Interviewer: The target is a DUF302 domain-containing protein from Cytophagales.

Target sequence: METNWSKLRPLSKLDQLGETIIKTAFILSQDHNVITSYLNHYGANFKIACLKRGGEFEVLCRQICVDRTTYSFIPHKGLRSNLLIGLVMFIDGQKPVKYLFPSTVWQTPNQLFTNSSVNHAEYGISVNRKTFAELAEYAFEKQILNY

Starting minibinder: MEIFEDFKYEILKENEEFLLGAIFDKEGKIIGFFLIDFETDELYHDAIDAYVVKYEDNTVTARLKTEEELLQ

In silico complex, binder last:
């Protein structure tokens, strides 16, 4: 019987699972040290030290449960080259899919990486039939090789 | 003939609301994650590619899928 992720309530449980999935993927790469951080001001969940490529990155974990919503808000503070987004997409009945991308993707907003500028600049991720192909380019397994 | 592999799991987080764990094969590779929702007594897991994972009587068990189950 396949898992119906959309029944898992409240959303904080999916958030914990999504963060764990991303954090563990960095650990298993063997090329990254995970550093737990309490970054209240930025909302980042943890940091990584990149053992091969060098440098440190903050990682903000976001989740989208497609059967509930197709959009996730990103905190609009300090788009920067050392902030990565780890996204986990939950689809009912399927294994969760992982993505990785730098926060600088919002420097060139599009249908996937949105920027609402009406009253407040608001970055987001909009996942739908039109954006799945672009999102797939950010598959975690491909992108982690850059770090 | 089915070949059952022993599995191990590790509890990664536990509170009054849920238990979150990882499932390992014999070589120590993570093959999946699971969450037990204590409010609904339901199991959520992502090891569906190769394993059937169950939660019964406060126990998590896992087994390899049969050939028939893999074709689903």
């Amino acid at each position: 019987m396949e898992t119906n992720w959309s029944k898992l309530r409240p959303l904080s449980k999916l958030d914990q699972l999504g963060e764990t999935i991303i954090k563990t993927a960095f650990i298993l790469s063997q090329d990254h040290n995970v550093i737990t951080s309490y970054l209240n001001h930025y909302g980042a969940n943890f940091k990584i030290a990149c053992l091969k490529r060098g440098g440190e990155f903050e990682v903000l974990c976001r989740q989208i449960c497609v059967d509930r919503t197709t959009y996730s808000f990103i905190p609009h503070k300090g788009l920067r080259s050392n902030l990565l987004i780890g996204l986990v997409m939950f689809i009912d009945g399927q294994k969760p899919v992982k993505y990785l991308f730098p926060s600088t993707v919002w420097q060139t907003p599009n249908q996937l990486f949105t920027n609402s500028s009406v009253n407040h600049a608001e970055y987001g991720i909009s996942v739908n039939r039109k954006t799945f192909a672009e999102l797939a380019e950010y598959a975690f397994e491909k992108q982690i090789l850059n770090y | 003939m089915e070949i059952f592999e022993d599995f191990k799991y590790e509890i990664l987080k536990e509170n009054e609301e849920f238990l979150l764990g990882a499932i390992f094969d014999k070589e120590g590779k993570i093959i999946g994650f699971f969450l037990i929702d204590f409010e609904t007594d339901e199991l959520y897991h992502d090891a569906i590619d190769a394993y059937v994972v169950k939660y019964e009587d406060n126990t998590v068990t896992a087994r390899l899928k049969t050939e028939e189950e893999l074709l689903q």

All structures and binding outcomes here are computed, not measured.

The first mutant is Asp37→Ala + Tyr44→Leu. How does it fare?

Designer: Binder Asp37 touches target Leu8 and forms a salt bridge with target Lys13, while binder Tyr44 lies against target Thr3, Asn4, Trp5 and Leu8. The mutant is predicted to bind worse, with no reliable placement. Losing the charge, the ring or both may be responsible.

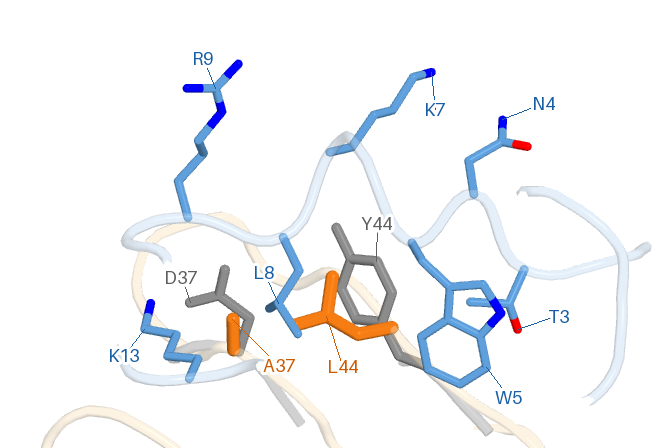
Tyr44→Leu + Asp37→Ala on the earlier pose near target Trp5, Leu8 and Lys13, with old side chains gray, new ones orange and target residues blue. In every panel, a dashed line is a polar contact in that particular model; some don't hold up in repeat predictions, and the text doesn't count them.

Interviewer: What about Asp37→Tyr + Tyr44→Ala?

Designer: The same contacts are at stake, and this scores below the start. Its pose is uncertain, but a ring at 37 apparently cannot make up for what is removed.

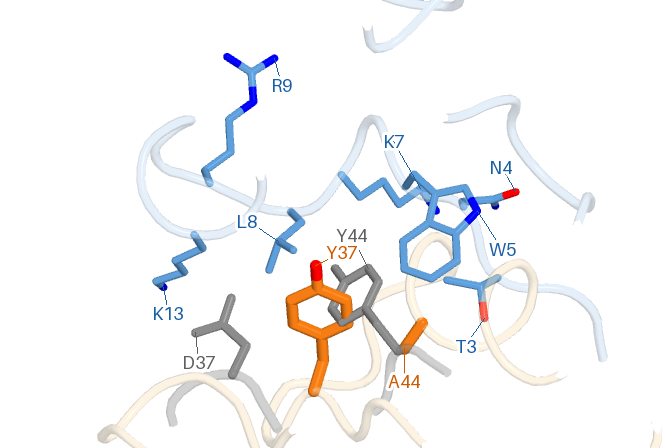
Tyr44→Ala + Asp37→Tyr on the earlier pose, near target Trp5, Leu8 and Lys13.

Interviewer: And Phe18→Asp + Ile48→Gln?

Designer: Binder Phe18, on strand 2, meets target Lys13 and Gln16, and binder Ile48, in a loop, meets target Gln94. This is a predicted loss, without a dependable pose. Both substitutions make hydrophobic side chains polar, which may cost packing.

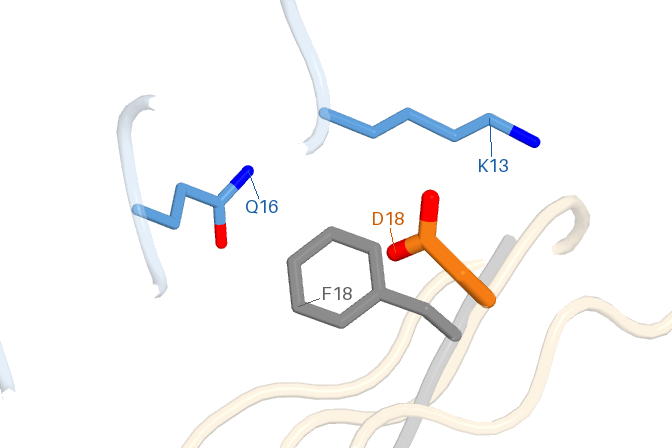
Phe18→Asp beside target Lys13 and Gln16.

Interviewer: What happens with Phe18→Ser + Asp37→Tyr?

Designer: Both original residues touch target Lys13. The mutant scores below the start and has no clear placement, perhaps because that lysine loses packing and a charge partner together.

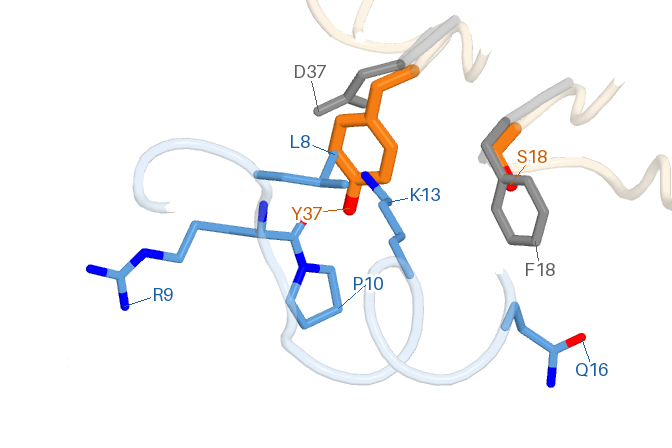
Asp37→Tyr + Phe18→Ser on the earlier pose, near target Leu8, Lys13 and Gln16.

Interviewer: And Phe18→Leu?

Designer: Replacing the ring that rests on target Lys13 and Gln16 gives a large predicted gain, and this becomes the running best. Leucine keeps both contacts. Target Gln16 also gains hydrogen bonds from binder Asn15 and Glu17, and packing from binder Leu20. A smaller side chain that stays hydrophobic may let its neighbours approach the target helix.

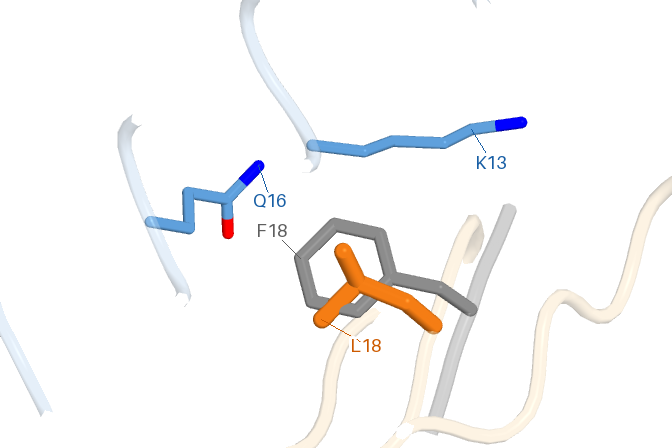
Phe18→Leu beside target Lys13 and Gln16.

Interviewer: How does Asp37→Glu compare?

Designer: The aspartate, on binder strand 3, touches target Leu8 and pairs with target Lys13. Glutamate scores far below the running best. It keeps those contacts, but binder Glu39 loses its salt bridge to target Lys13, and binder Glu17 its bond to target Gln16. The extra length probably disturbs this network.

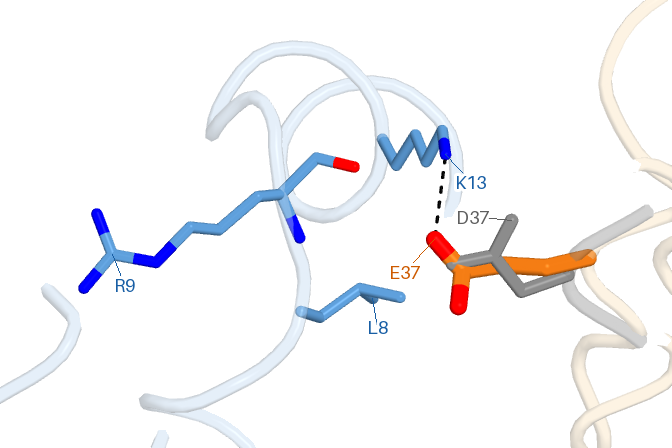
Asp37→Glu beside target Leu8, Arg9 and Lys13.

Interviewer: What of Leu18→Phe + Leu64→Pro?

Designer: Binder Leu18 touches target Lys13 and Gln16, while binder Leu64, on strand 6, has no lasting target contact. The predicted loss is large. The three contacts that target Gln16 had gained disappear, which suggests the returning ring is responsible, though proline may contribute.

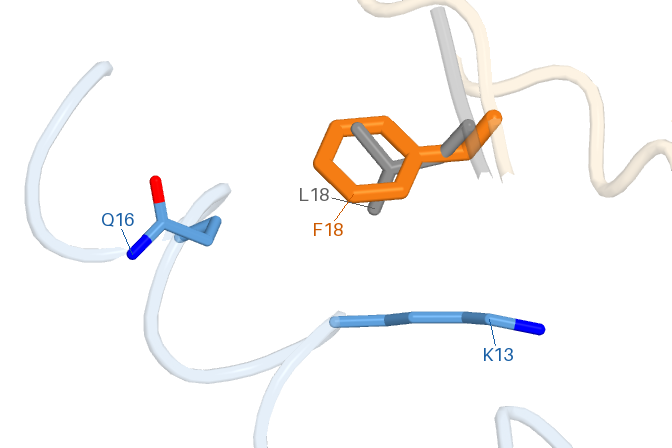
Leu18→Phe beside target Lys13 and Gln16.

Interviewer: And Ala22→Leu?

Designer: Binder Ala22, on strand 2, makes no consistent target contact. Leucine is predicted to bind much worse, with no trustworthy pose. This design may lack room for it.

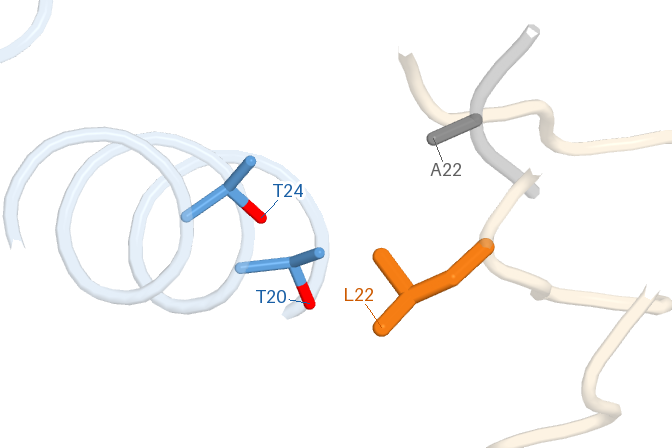
Ala22→Leu near target Thr20 and Thr24.

Interviewer: How about Leu20→Trp + Asp46→Asn?

Designer: Binder Leu20 rests on target Gln16, Leu17 and Thr20. The binder's loop residue Asp46 touches target Trp5, Lys95 and Pro96, holding that lysine by a salt bridge and a backbone hydrogen bond. The pair scores far below the running best and cannot be placed reliably. Added bulk or lost charge could explain it.

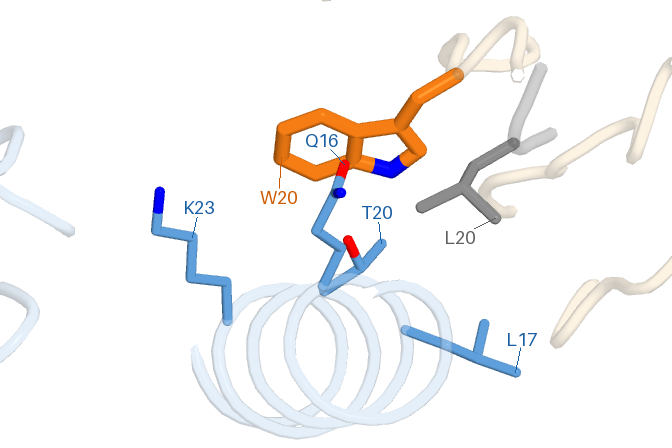
Leu20→Trp near target Gln16, Leu17, Thr20 and Lys23.

Interviewer: And Lys13→Asp + Asp37→His, on the binder?

Designer: The binder's own Lys13 hydrogen-bonds to target Gln16, while its Asp37 pairs with the target's Lys13. This is a large predicted loss. The pose is unresolved, and either polar link may be broken.

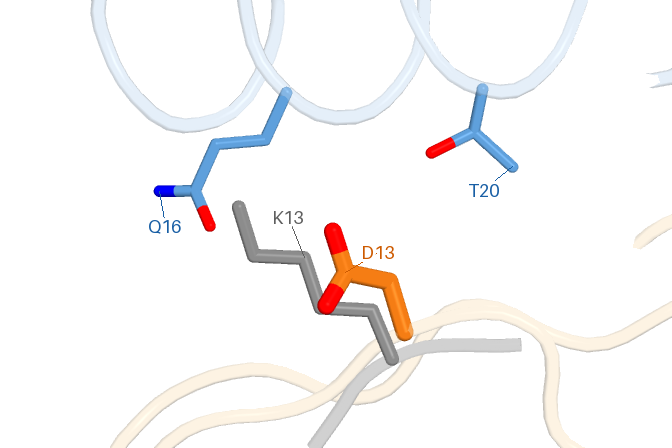
Binder Lys13→Asp on the earlier pose, near target Gln16 and Thr20.

Interviewer: What does Glu17→Asp + His45→Glu do?

Designer: Binder Glu17 hydrogen-bonds to target Gln16, and binder His45 has a backbone hydrogen bond with target Thr3. Predicted binding is far worse, with no settled pose. Aspartate may fall short of its partner, or the new acid may unsettle binder strand 4.

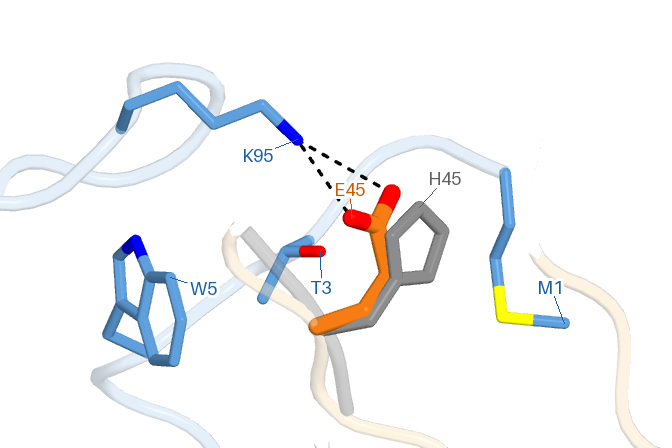
His45→Glu near target Met1, Thr3, Trp5 and Lys95.

Interviewer: And Phe33→Pro + Leu64→Pro?

Designer: Binder Phe33, on strand 3, lies against target Ile21 and Thr24, while position 64 has no regular target partner. The mutant scores above the running best, and both prolines carry forward. Binder Pro33 keeps those contacts and adds target Thr20. Binder Ile30 gains target Thr24 and Ile27, and binder Leu35 gains target Lys13. However, binder Leu12 leaves target Thr20, and binder Asn15 and Glu17 release target Gln16. The compact ring may fit the helix more closely, but neither proline is tested alone.

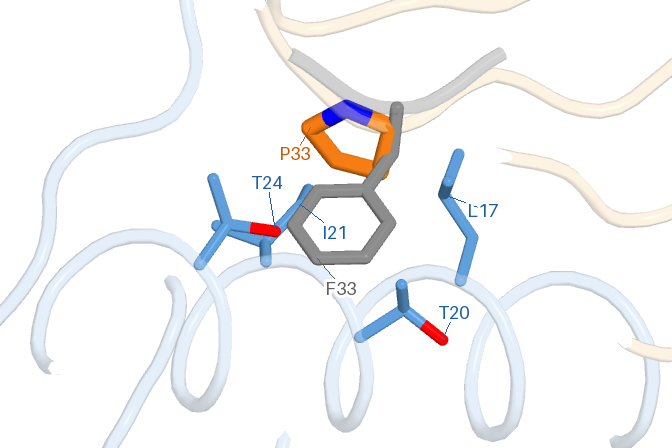
Phe33→Pro near target Thr20, Ile21 and Thr24, with the old binder laid onto the new pose.

Interviewer: What about Ile48→Asp?

Designer: Binder Ile48 now touches target Leu28. The mutant scores about level with the running best and is not kept. Aspartate finds no steady partner and binder Ile30 loses target Ile27, so these contacts seem to matter little.

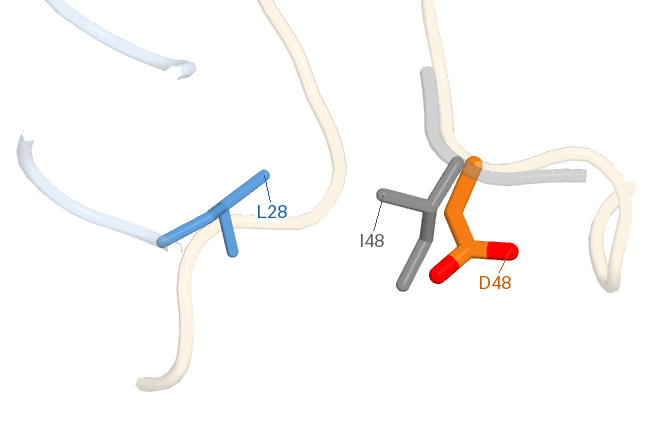
Ile48→Asp near target Leu28.

Interviewer: And Ala22→Leu + Ile48→Asp?

Designer: Binder Ala22 still lacks a steady contact, and binder Ile48 touches target Leu28. The pair is predicted to bind better and becomes the running best. The leucine only grazes target Thr20 and Thr24, the aspartate brushes target Lys95, and binder Ile30 loosens from target Thr24 and Leu28. These contacts do not explain the gain. Since Ile48→Asp alone is neutral, leucine appears to help here despite its earlier loss, perhaps because binder Pro33 leaves room.

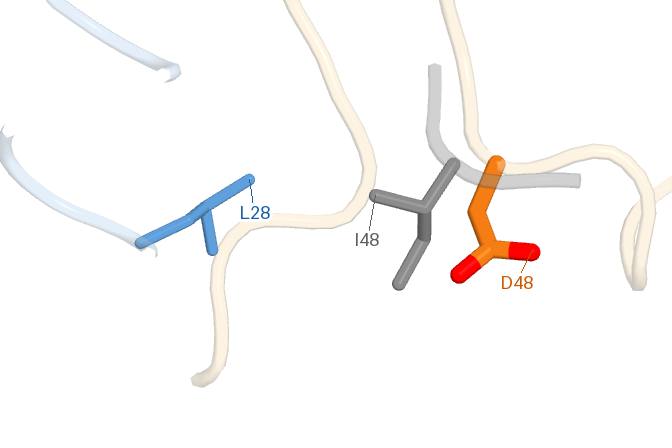
Ile48→Asp, one of the paired substitutions, near target Leu28.

Interviewer: How does Ile30→Phe + Tyr44→Ile fare?

Designer: The binder's loop residue Ile30 skims target Thr24, Ile27 and Leu28, while its Tyr44 covers target Thr3, Trp5 and Leu8. The result is a large predicted loss, with no convincing pose. Every mutant replacing this tyrosine scores lower, suggesting its ring matters, though none isolates it.

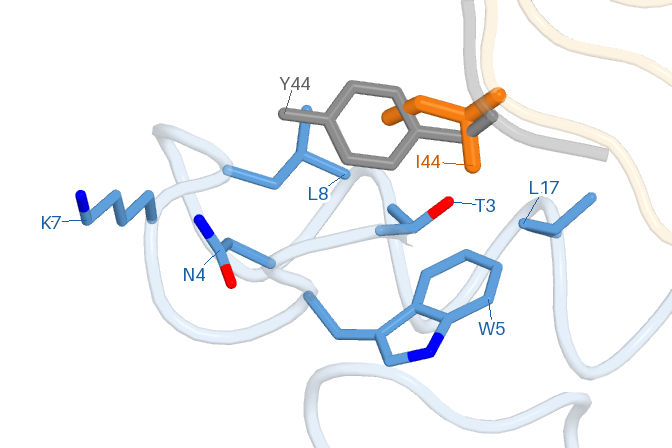
Tyr44→Ile near target Thr3, Trp5 and Leu8.

Interviewer: And Glu17→Trp + Asp46→Glu?

Designer: Binder Glu17 now just brushes target Lys13. Binder Asp46 touches target Ile21 and Pro96 and forms salt bridges with target Lys95 and Lys98. The mutant scores below the running best. Tryptophan's contact stays marginal, and binder Leu20 gains target Thr20. Glutamate keeps the other contacts but drops the bridge to target Lys95, which also loses its backbone hydrogen bond with binder Ala47. The shorter acid may fit between the lysines better.

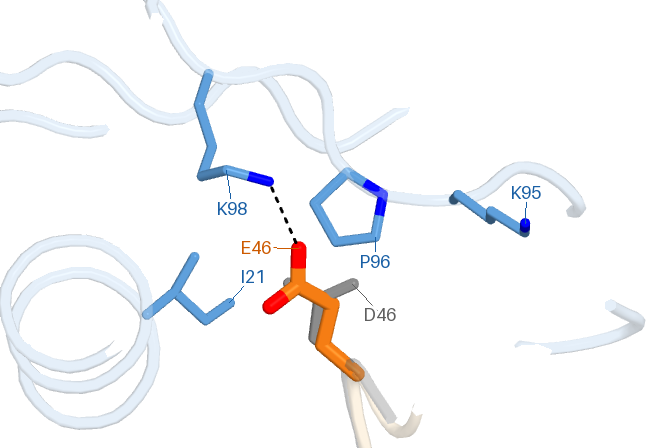
Asp46→Glu near target Ile21, Lys95, Pro96 and Lys98.

Interviewer: Which design is best overall?

Designer: The one carrying Phe18→Leu + Ala22→Leu + Phe33→Pro + Ile48→Asp + Leu64→Pro. It is predicted to bind far better than the start, with a confidently modelled interface.

Final sequence: MEIFEDFKYEILKENEELLLGLIFDKEGKIIGPFLIDFETDELYHDADDAYVVKYEDNTVTARPKTEEELLQ

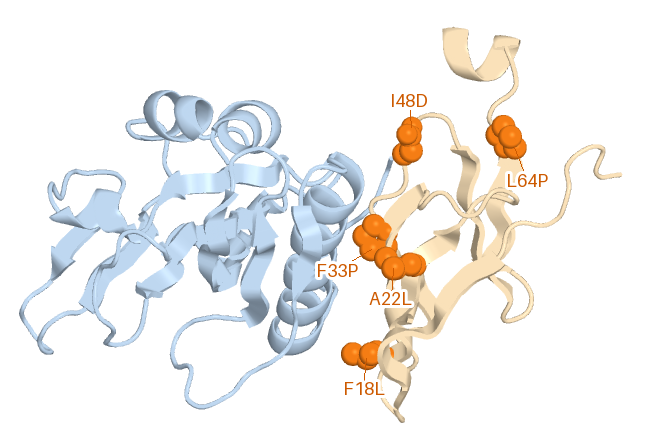
The final complex, with the target pale blue, the binder pale orange and side chains that differ from the start as orange spheres.

Interviewer: What does this target want from a binder?

Designer: The predictions favor compact nonpolar side chains along the target's helical surface from Lys13 to Thr24: binder Leu18, Leu20, Pro33 and Leu35. They also favor acids facing lysines, with binder Asp37 and Glu39 at target Lys13, and binder Asp46 at target Lys95 and Lys98. Binder Tyr44 lays an aromatic ring against target Trp5 and Leu8, while binder Lys13 and Ala47 hydrogen-bond to target Gln16 and Lys95, respectively.

They disfavor phenylalanine at binder position 18, a longer acid at 37, and leucine at 22 in the design that retains Phe33. Less certainly, since the evidence comes from paired substitutions, they disfavor a polar residue at 18, tryptophan at 20, and replacing binder Tyr44 or Asp46.